The target is the sulfur carrier protein ThiS from Marinomonas (possibly one domain of it): MKIMLNDAPYEFTGKTLEDLVIELDKSQQGIAIALNQQVIPKSLWCSTGLDEQSLVFIFESIAGG

The starting binder is an antibody Fv, with each chain numbered sequentially from its own first residue: VH: QVQLQESGPGLVKPSETLSLTCTVSGGSEIDEFWSWIRQPPGKGLEWIGYIFYFGFTMYNPSLKSRVTISVDTAKNQFSLNLNSVTAADTAVYYCARRDQDQYSSGRLYQFIDVWGQGTPVTVSS VL: DIVMTQSPLSLPVTPGEPASMSCRSSQSLLFSEDQDYLDWYLQKPGQSPQLLIYLAGKIFSGVSDRFSGSGSGTNFTLKISRVEAEDVGVYYCMQNLSIPRTFGPGTKVDIK

Modelled complex:
Amino acid sequence: MKIMLNDAPYEFTGKTLEDLVIELDKSQQGIAIALNQQVIPKSLWCSTGLDEQSLVFIFESIAGG
Amino acid sequence: QVQLQESGPGLVKPSETLSLTCTVSGGSEIDEFWSWIRQPPGKGLEWIGYIFYFGFTMYNPSLKSRVTISVDTAKNQFSLNLNSVTAADTAVYYCARRDQDQYSSGRLYQFIDVWGQGTPVTVSS
Amino acid sequence: DIVMTQSPLSLPVTPGEPASMSCRSSQSLLFSEDQDYLDWYLQKPGQSPQLLIYLAGKIFSGVSDRFSGSGSGTNFTLKISRVEAEDVGVYYCMQNLSIPRTFGPGTKVDIK
Repeated sequence: MKIMLNDAPYEFTGKTLEDLVIELDKSQQGIAIALNQQVIPKSLWCSTGLDEQSLVFIFESIAGG
Repeated sequence: QVQLQESGPGLVKPSETLSLTCTVSGGSEIDEFWSWIRQPPGKGLEWIGYIFYFGFTMYNPSLKSRVTISVDTAKNQFSLNLNSVTAADTAVYYCARRDQDQYSSGRLYQFIDVWGQGTPVTVSS
Repeated sequence: DIVMTQSPLSLPVTPGEPASMSCRSSQSLLFSEDQDYLDWYLQKPGQSPQLLIYLAGKIFSGVSDRFSGSGSGTNFTLKISRVEAEDVGVYYCMQNLSIPRTFGPGTKVDIK
């Protein structure tokens, strides 16, 4: 599926936010994720699915996320 | 309605740092995407970058080694620092809001909808 | 960078008549086989830019329906059905798909 990741097109092959973090080979510590301008808690990443054109921002958490 | 106002020095010497502030008023929360765009004299527009209020930044790759955008939520302000300026950095500098529209079921599009008046900056010795 | 070009660069117009201008991109702006990530701005003399059209064809709130946008992929058109004096200025297209966001050189619309 095609998503917008950090404001650029990205071809995503997984299903969930957790899959995306793994696909990007990122540490899950110290990062935050917003989906469609809503911050999604880490506890929900494995159950939060992405759809075509999902707007995703992955960034370093300021206050521990 | 949201209003944006740029402020800062109009004249900066070569090799110094250009520092501008944008003040947000009119009831808008600082919880949006806030952008800087510039326009050299008699020329077109150049996108500089933006900040999302959580601290996420995105910069034009041609400028990213010299540019920093930051936000001060307590003052409803965001700012631009551009290091090591040259005459090529002479321009009118605009701050702008990036907002969104839900144009289809569950799909979002983001666009620049509100611009400040612009502030002219000249880089000259 | 996606290069944007516009034609014509100067467009003399007669009030009351239609006007048309083009924008081309160096790469397709169609995202996910759905919408084209192209926006149009007007910069009136002495003013900051203002949004007219987003997603190639959606008219921004408060903008006259005399403006319309069309096109897809790499080729886009802005039309004014009946030119008015306040339509004078420079019209910029902008691609909103890739970083950096890039603008065309502008089409300057002036009264004949």

Every structure described here, and every effect on binding, is a computed prediction drawn from a structure model's view of the interface; nothing was measured.

Trial 1 made a single edit to the starting design, heavy-chain F33L in CDR-H1, and it was predicted to destabilize the complex. Heavy-chain F33 had rested against the target's Q37 and F57. With leucine there, the model settled on no dependable placement, so the new contacts are unknown. Leucine is also hydrophobic, so a difference in shape is a likelier reason than a loss of greasy character. The working design stayed as it was.

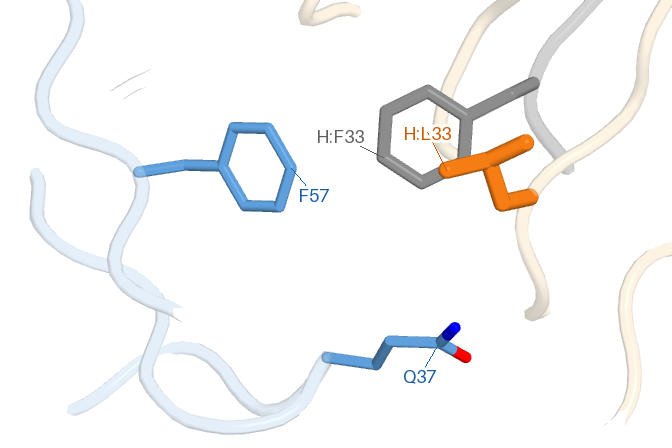
Heavy-chain F33L beside the target's Q37 and F57, with the old side chain gray, the new one orange and the target's residues blue. Throughout, dashed lines are the polar contacts of just the one model drawn; a bond that most other predictions lack is treated as absent in the text.

Trial 2 combined four edits: heavy-chain F54G in CDR-H2, light-chain F31H in CDR-L1, and light-chain I99W and R101T in CDR-L3. The combination was expected to be a weaker binder. In the working design, heavy-chain F54 covered the target's V39 and F59, light-chain F31 nestled among K2, I3, M4, P9 and Q53, and light-chain R101 formed a salt bridge and a hydrogen bond with D7, while I99 only grazed D7. The variant's own pose was too uncertain to read. Threonine carries no charge to pair with the target's acidic D7, which may have contributed, but the four effects cannot be separated. None of the edits was kept.

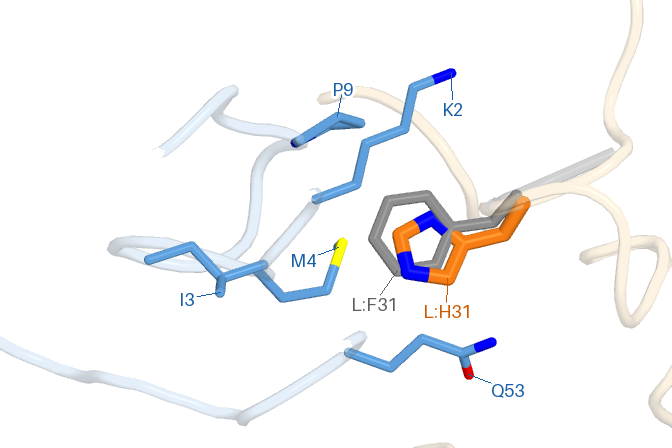
Light-chain F31H near the target's K2, I3, M4, P9 and Q53, with the variant laid onto the earlier design's pose.

Trial 3 paired heavy-chain G55I in CDR-H2 with light-chain F31R in CDR-L1, and the pair was predicted to destabilize the complex. Heavy-chain G55 had no lasting contact with the target, whereas light-chain F31 sat in the mostly hydrophobic patch formed by the target's K2, I3, M4, P9 and Q53. Arginine would bring a positive charge close to the target's K2, also positive, which is a plausible cost. The model gave no trustworthy view of either new side chain, and the share owed to isoleucine is unknown. The working design was again unchanged.

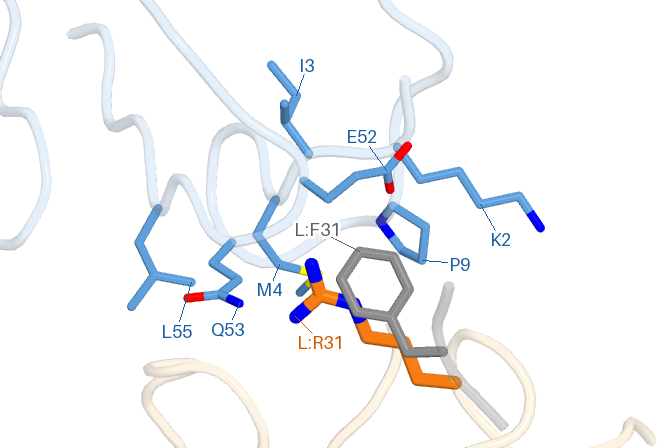
Light-chain F31R with the target's K2, I3, M4, P9, E52, Q53 and L55.

Trial 4 changed three light-chain residues, Q35V in CDR-L1 with I99A and R101K in CDR-L3, and was predicted to stabilize the complex. Light-chain K101 kept the salt bridge to the target's D7 but gave up arginine's hydrogen bond to that residue's backbone. Position 35 had no steady contact before or after, and position 99 touched D7 only lightly in both forms. On the heavy chain, Y103 now leaned on the target's Q53, and R107 reached the backbone of E52. Keeping a positive charge opposite D7 probably made the lysine acceptable, though the source of the gain is not isolated. All three edits were carried forward.

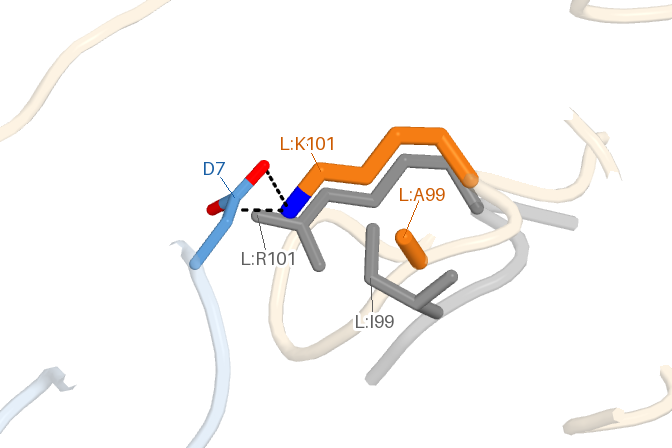
Light-chain R101K and I99A beside the target's D7.

Trial 5 joined heavy-chain Q110V in CDR-H3 to light-chain L97Q and S98R in CDR-L3, and was expected to be a much weaker binder. Heavy-chain Q110 had hydrogen-bonded to the target's Q37 and lain against L55; light-chain L97 had covered P9, and light-chain S98 had touched A8. None of the replacements was placed with confidence. Arginine is far bulkier than serine, so crowding near the target's A8 is one possible cause, but any of the three edits could be responsible. The working design kept its glutamine, leucine and serine.

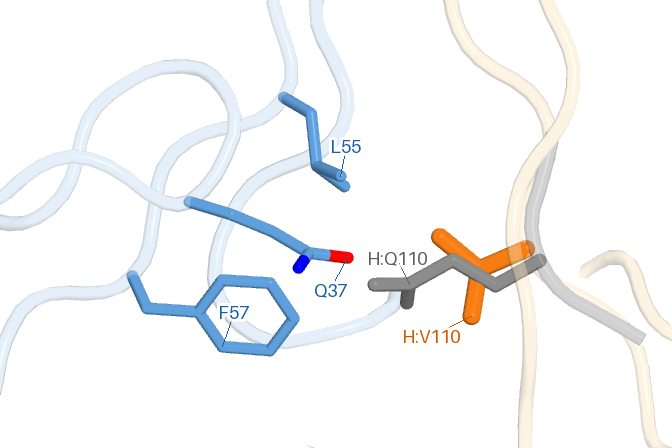
Heavy-chain Q110V near the target's Q37, L55 and F57, with the variant laid onto the earlier design's pose.

Trial 6 brought together heavy-chain D31G in CDR-H1, G55Q in CDR-H2 and Q100L in CDR-H3, plus light-chain Y37L in CDR-L1. Together they were predicted to stabilize the complex. Heavy-chain G31 gained a backbone hydrogen bond to the target's Q37, a contact D31 had lacked. Heavy-chain Q55 lay along F59, S61 and I62, and its side chain bonded to the backbone of I62. Heavy-chain L100 exchanged a hydrogen bond to Q37 for packing on N36 and Q37, while light-chain L37 lost tyrosine's contact with M4. The new contacts of G31 and Q55 may account for the gain, but no single edit can be credited. All four joined the working design.

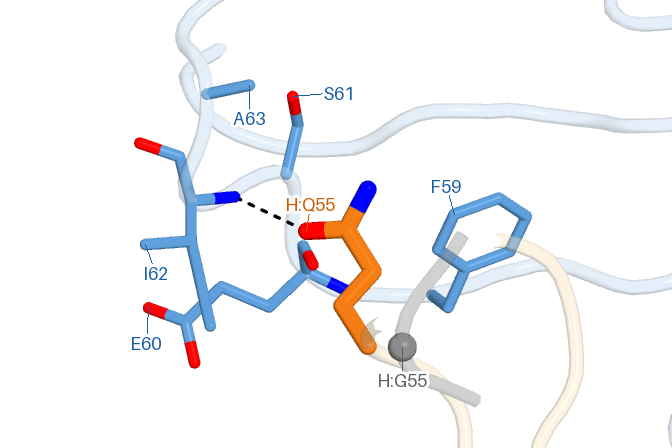
Heavy-chain G55Q alongside the target's F59, E60, S61, I62 and A63.

Trial 7 made two edits, heavy-chain L108P in CDR-H3 and light-chain L97Y in CDR-L3, and the result was expected to be a stronger binder. Heavy-chain P108 kept leucine's contact with the target's N36, added L55, and made a backbone hydrogen bond to Q53. Light-chain Y97 still covered P9; aromatic rings often pair well with proline, which may have helped. Some contacts went the other way: heavy-chain Q55 lost its bond to I62, and heavy-chain Y103 and light-chain S32 lost theirs to Q53. Both edits were kept, with their separate shares unknown.

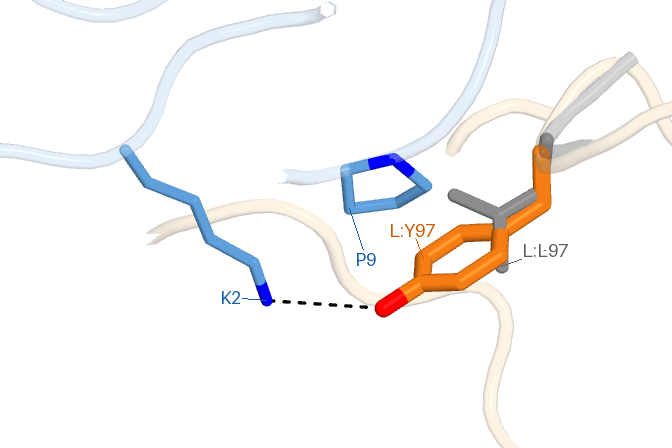
Light-chain L97Y with the target's K2 and P9.

Trial 8 made four heavy-chain edits: F33I in CDR-H1, Y53L and F56Y in CDR-H2, and Q110L in CDR-H3. It was predicted to stabilize the complex. Heavy-chain I33 kept the target's F57 but not Q37, and L53 held the same V39 and F59 that tyrosine had. Heavy-chain Y56 matched phenylalanine's packing on N6, F57 and F59, while L110 replaced a hydrogen bond to Q37 with packing on Q37 and L55. Tyrosine at 56 offers both a ring for the target's phenylalanines and a polar group near N6, a likely advantage, though the four edits were never separated. All were carried forward.

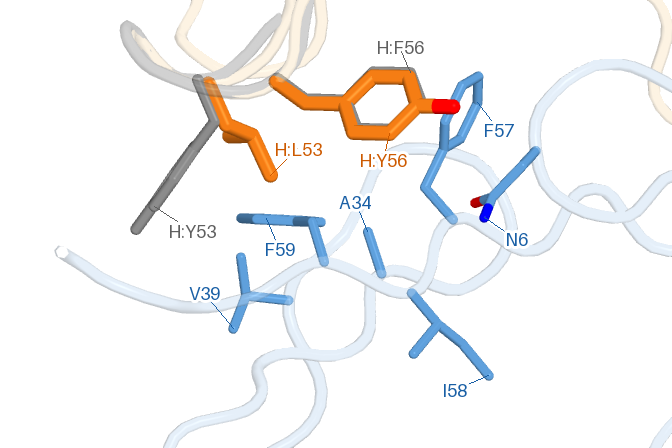
Heavy-chain F56Y and Y53L with the target's N6, A34, V39, F57, I58 and F59.

Trial 9 combined heavy-chain Q55F and Y56G in CDR-H2, heavy-chain R107Y in CDR-H3 and light-chain L30K in CDR-L1. It was expected to be a weaker binder. Heavy-chain F55 packed on the target's A32 and F59, one residue more than glutamine had reached. Next to it, however, G56 gave up the packing on N6 and F57 and merely brushed F59. Heavy-chain Y107 kept Q53 but lost E52, and light-chain position 30 hardly met K2 in either form. The missing side chain at 56 is a probable contributor, since glycine cannot replace tyrosine's ring. The working design did not change.

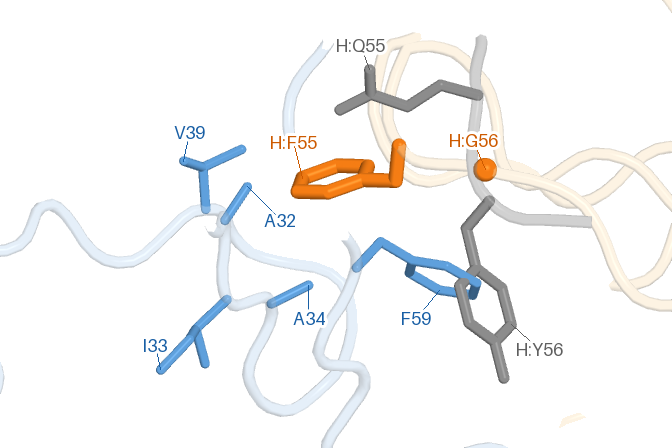
Heavy-chain Q55F and Y56G near the target's A32, I33, A34, V39 and F59, with the old binder laid onto the new pose.

Trial 10 tested light-chain S32T in CDR-L1 alone, and the predicted stability of the complex was essentially unchanged. Serine had only skimmed the target's E52, and threonine lay against it more firmly. The two side chains are both small and carry a hydroxyl, which probably explains the similar result. The working design retained serine.

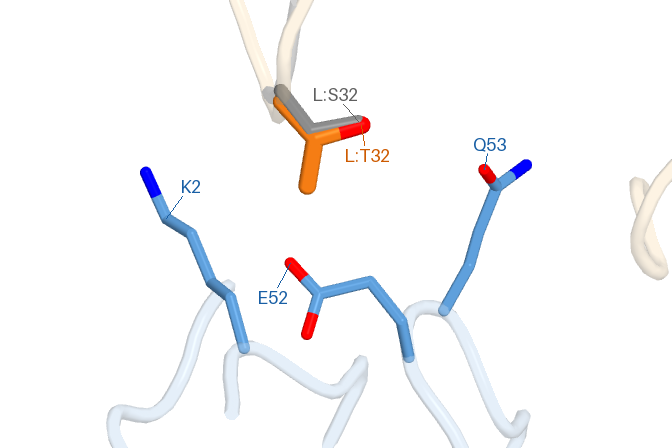
Light-chain S32T beside the target's K2, E52 and Q53.

Trial 11 made four heavy-chain edits, L53F in CDR-H2 with L100F, R107S and P108L in CDR-H3, and was predicted to destabilize the complex strongly. Heavy-chain F53 actually touched more of the target, adding A34 and Q37 to V39 and F59. In CDR-H3, S107 swapped packing on E52 for a hydrogen bond to its backbone, and L108 lost both L55 and the backbone bond to Q53. Position 100 made only slight contact throughout. The losses at 108 may have outweighed the larger ring at 53, but the edits were not tested apart. None was kept.

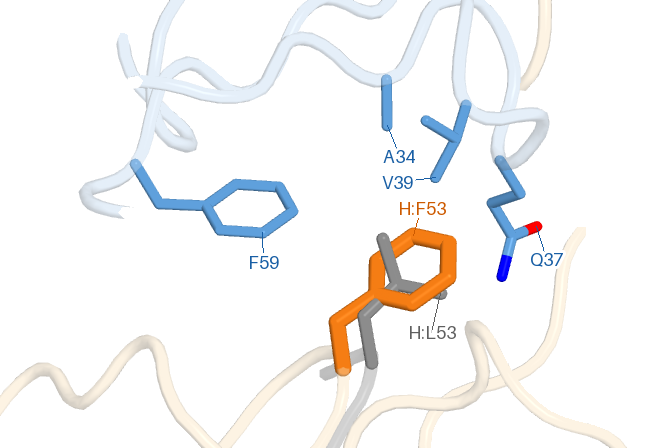
Heavy-chain L53F with the target's A34, Q37, V39 and F59.

Trial 12 combined heavy-chain L53F and Q55D in CDR-H2, heavy-chain Y109A in CDR-H3 and light-chain K58R in CDR-L2. The outcome was a much weaker expected binder. Heavy-chain F53 again reached the target's A34 as well as V39 and F59. Heavy-chain D55 lost glutamine's firm packing on F59 and lay loosely near F59 through I62, a stretch that includes the acidic E60; like charges there may have been unfavorable. Heavy-chain P108 also lost N36 and its bond to Q53. Heavy-chain Y109 had made only light contact, and light-chain position 58 none. The working design was left alone.

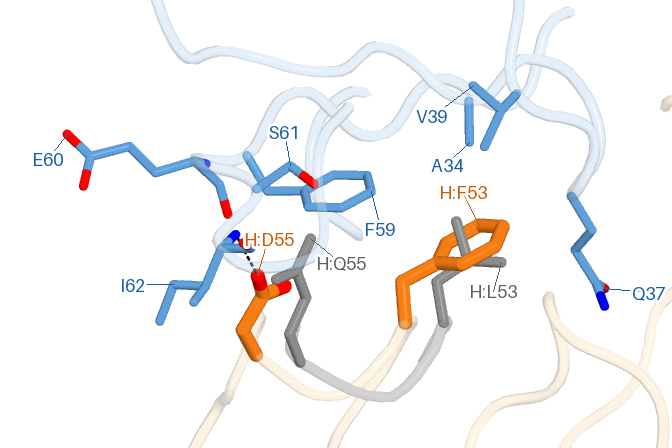
Heavy-chain L53F and Q55D with the target's A34, Q37, V39, F59, E60, S61 and I62.

Trial 13 changed only light-chain S98A in CDR-L3, and the edit was predicted to leave the stability of the complex about where it was. Both serine and alanine met the target's D7 only in passing. Removing a hydroxyl that made no firm contact would be expected to matter little. Serine stayed in the working design.

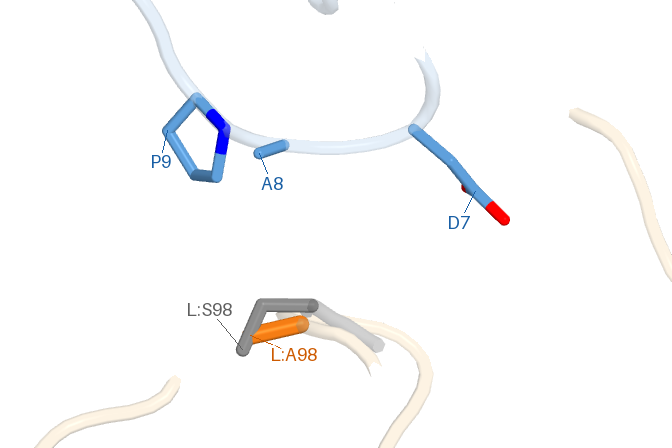
Light-chain S98A near the target's D7, A8 and P9.

Trial 14 made one edit, heavy-chain Q55G in CDR-H2, and was expected to be a stronger binder. Glutamine's packing on the target's F59 disappeared, and glycine had no steady contact of its own. Around it, heavy-chain F52 gained F59 and F54 gained A32 and V39, while Y50 lost F57, F52 lost A34 and L53 lost V39. Less bulk at 55 may have let the neighboring side chains settle better, although the contact changes are mixed and do not prove it. Because the edit stood alone, the predicted gain belongs to it. Glycine, the starting residue here, returned to the working design.

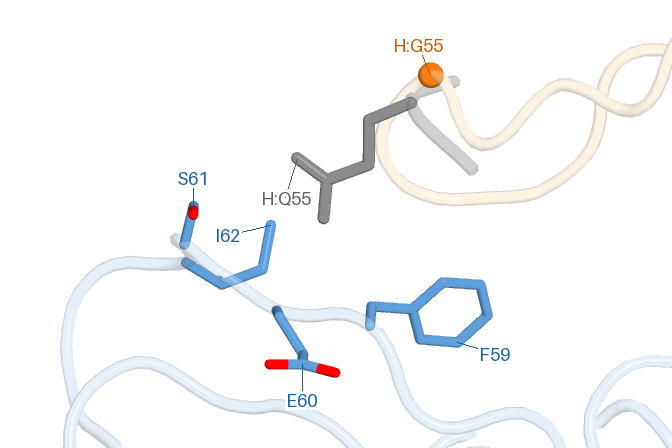
Heavy-chain Q55G beside the target's F59, E60, S61 and I62.

Trial 15 combined heavy-chain Y56F in CDR-H2, heavy-chain L110I in CDR-H3, light-chain F31Y in CDR-L1 and light-chain A99P in CDR-L3. It was predicted to destabilize the complex by a wide margin. Heavy-chain F56 kept its packing but lost tyrosine's hydrogen bond to the target's N6, and I110 kept L55 but lost Q37. Light-chain Y31 held phenylalanine's contacts and added side-chain bonds to the backbones of K2, I3 and Q53; P99 packed on D7 and A8. The lost polar contact at heavy-chain 56 may have hurt, but the contacts alone do not explain so large a drop. None of these edits was kept.

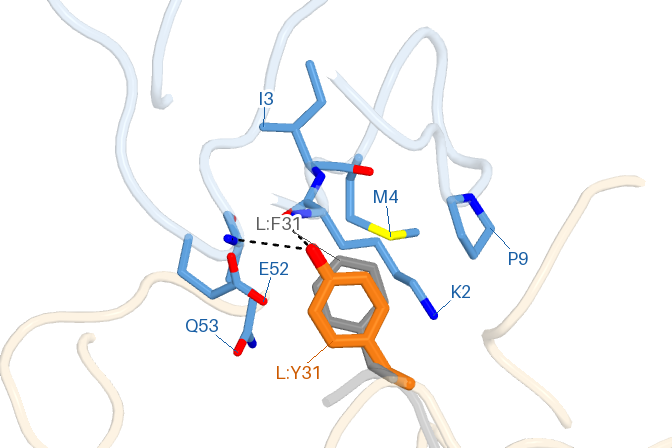
Light-chain F31Y with the target's K2, I3, M4, P9, E52 and Q53.

The best design overall was therefore the one from trial 14, predicted to be a far stronger binder than the start. It differed by heavy-chain D31G, F33I, Y53L, F56Y, Q100L, L108P and Q110L, and light-chain Q35V, Y37L, L97Y, I99A and R101K: VH: QVQLQESGPGLVKPSETLSLTCTVSGGSEIGEIWSWIRQPPGKGLEWIGYIFLFGYTMYNPSLKSRVTISVDTAKNQFSLNLNSVTAADTAVYYCARRDLDQYSSGRPYLFIDVWGQGTPVTVSS VL: DIVMTQSPLSLPVTPGEPASMSCRSSQSLLFSEDVDLLDWYLQKPGQSPQLLIYLAGKIFSGVSDRFSGSGSGTNFTLKISRVEAEDVGVYYCMQNYSAPKTFGPGTKVDIK

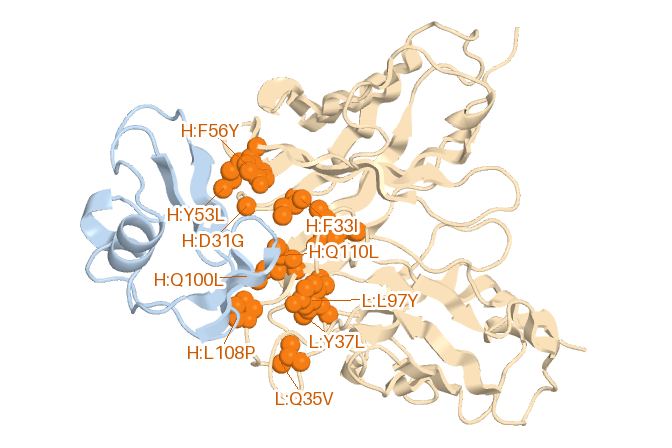
The whole final complex, with the target pale blue, the binder pale orange, and the side chains that differ from the start shown as orange spheres.

The predictions favor a binder that meets the target's D7 with positive charge, from heavy-chain R98 and light-chain K101, with heavy-chain Y50 adding a hydrogen bond. Against the target's F57 and F59, they favor hydrophobic and aromatic side chains at heavy-chain 33, 52, 53, 54 and 56. Tyrosine looks best suited to 56, where it also bonds to N6; glycine and phenylalanine appeared there only in weaker combinations. Leucine is the safer choice at 53, since phenylalanine occurred in two much weaker ones. Heavy-chain 55 is best left as glycine, the one preference here backed by a single-edit gain.

In CDR-H3, proline at 108 and leucine at 110 suit the surface around the target's N36, Q37, Q53 and L55, though both arrived alongside other edits. On the light chain, F31 fills the patch around K2, I3, M4, P9 and Q53; histidine, arginine and tyrosine all came in weaker combinations, so phenylalanine is worth keeping. Tyrosine at light-chain 97 suits P9. Light-chain 32 and 98 tolerated small swaps, but offered no predicted gain. What to avoid, on this evidence, is positive charge beside K2, negative charge near E60, and bulk at heavy-chain 55, with the caution that the two charge lessons come from combined edits. Extra contacts alone were a poor guide to predicted strength.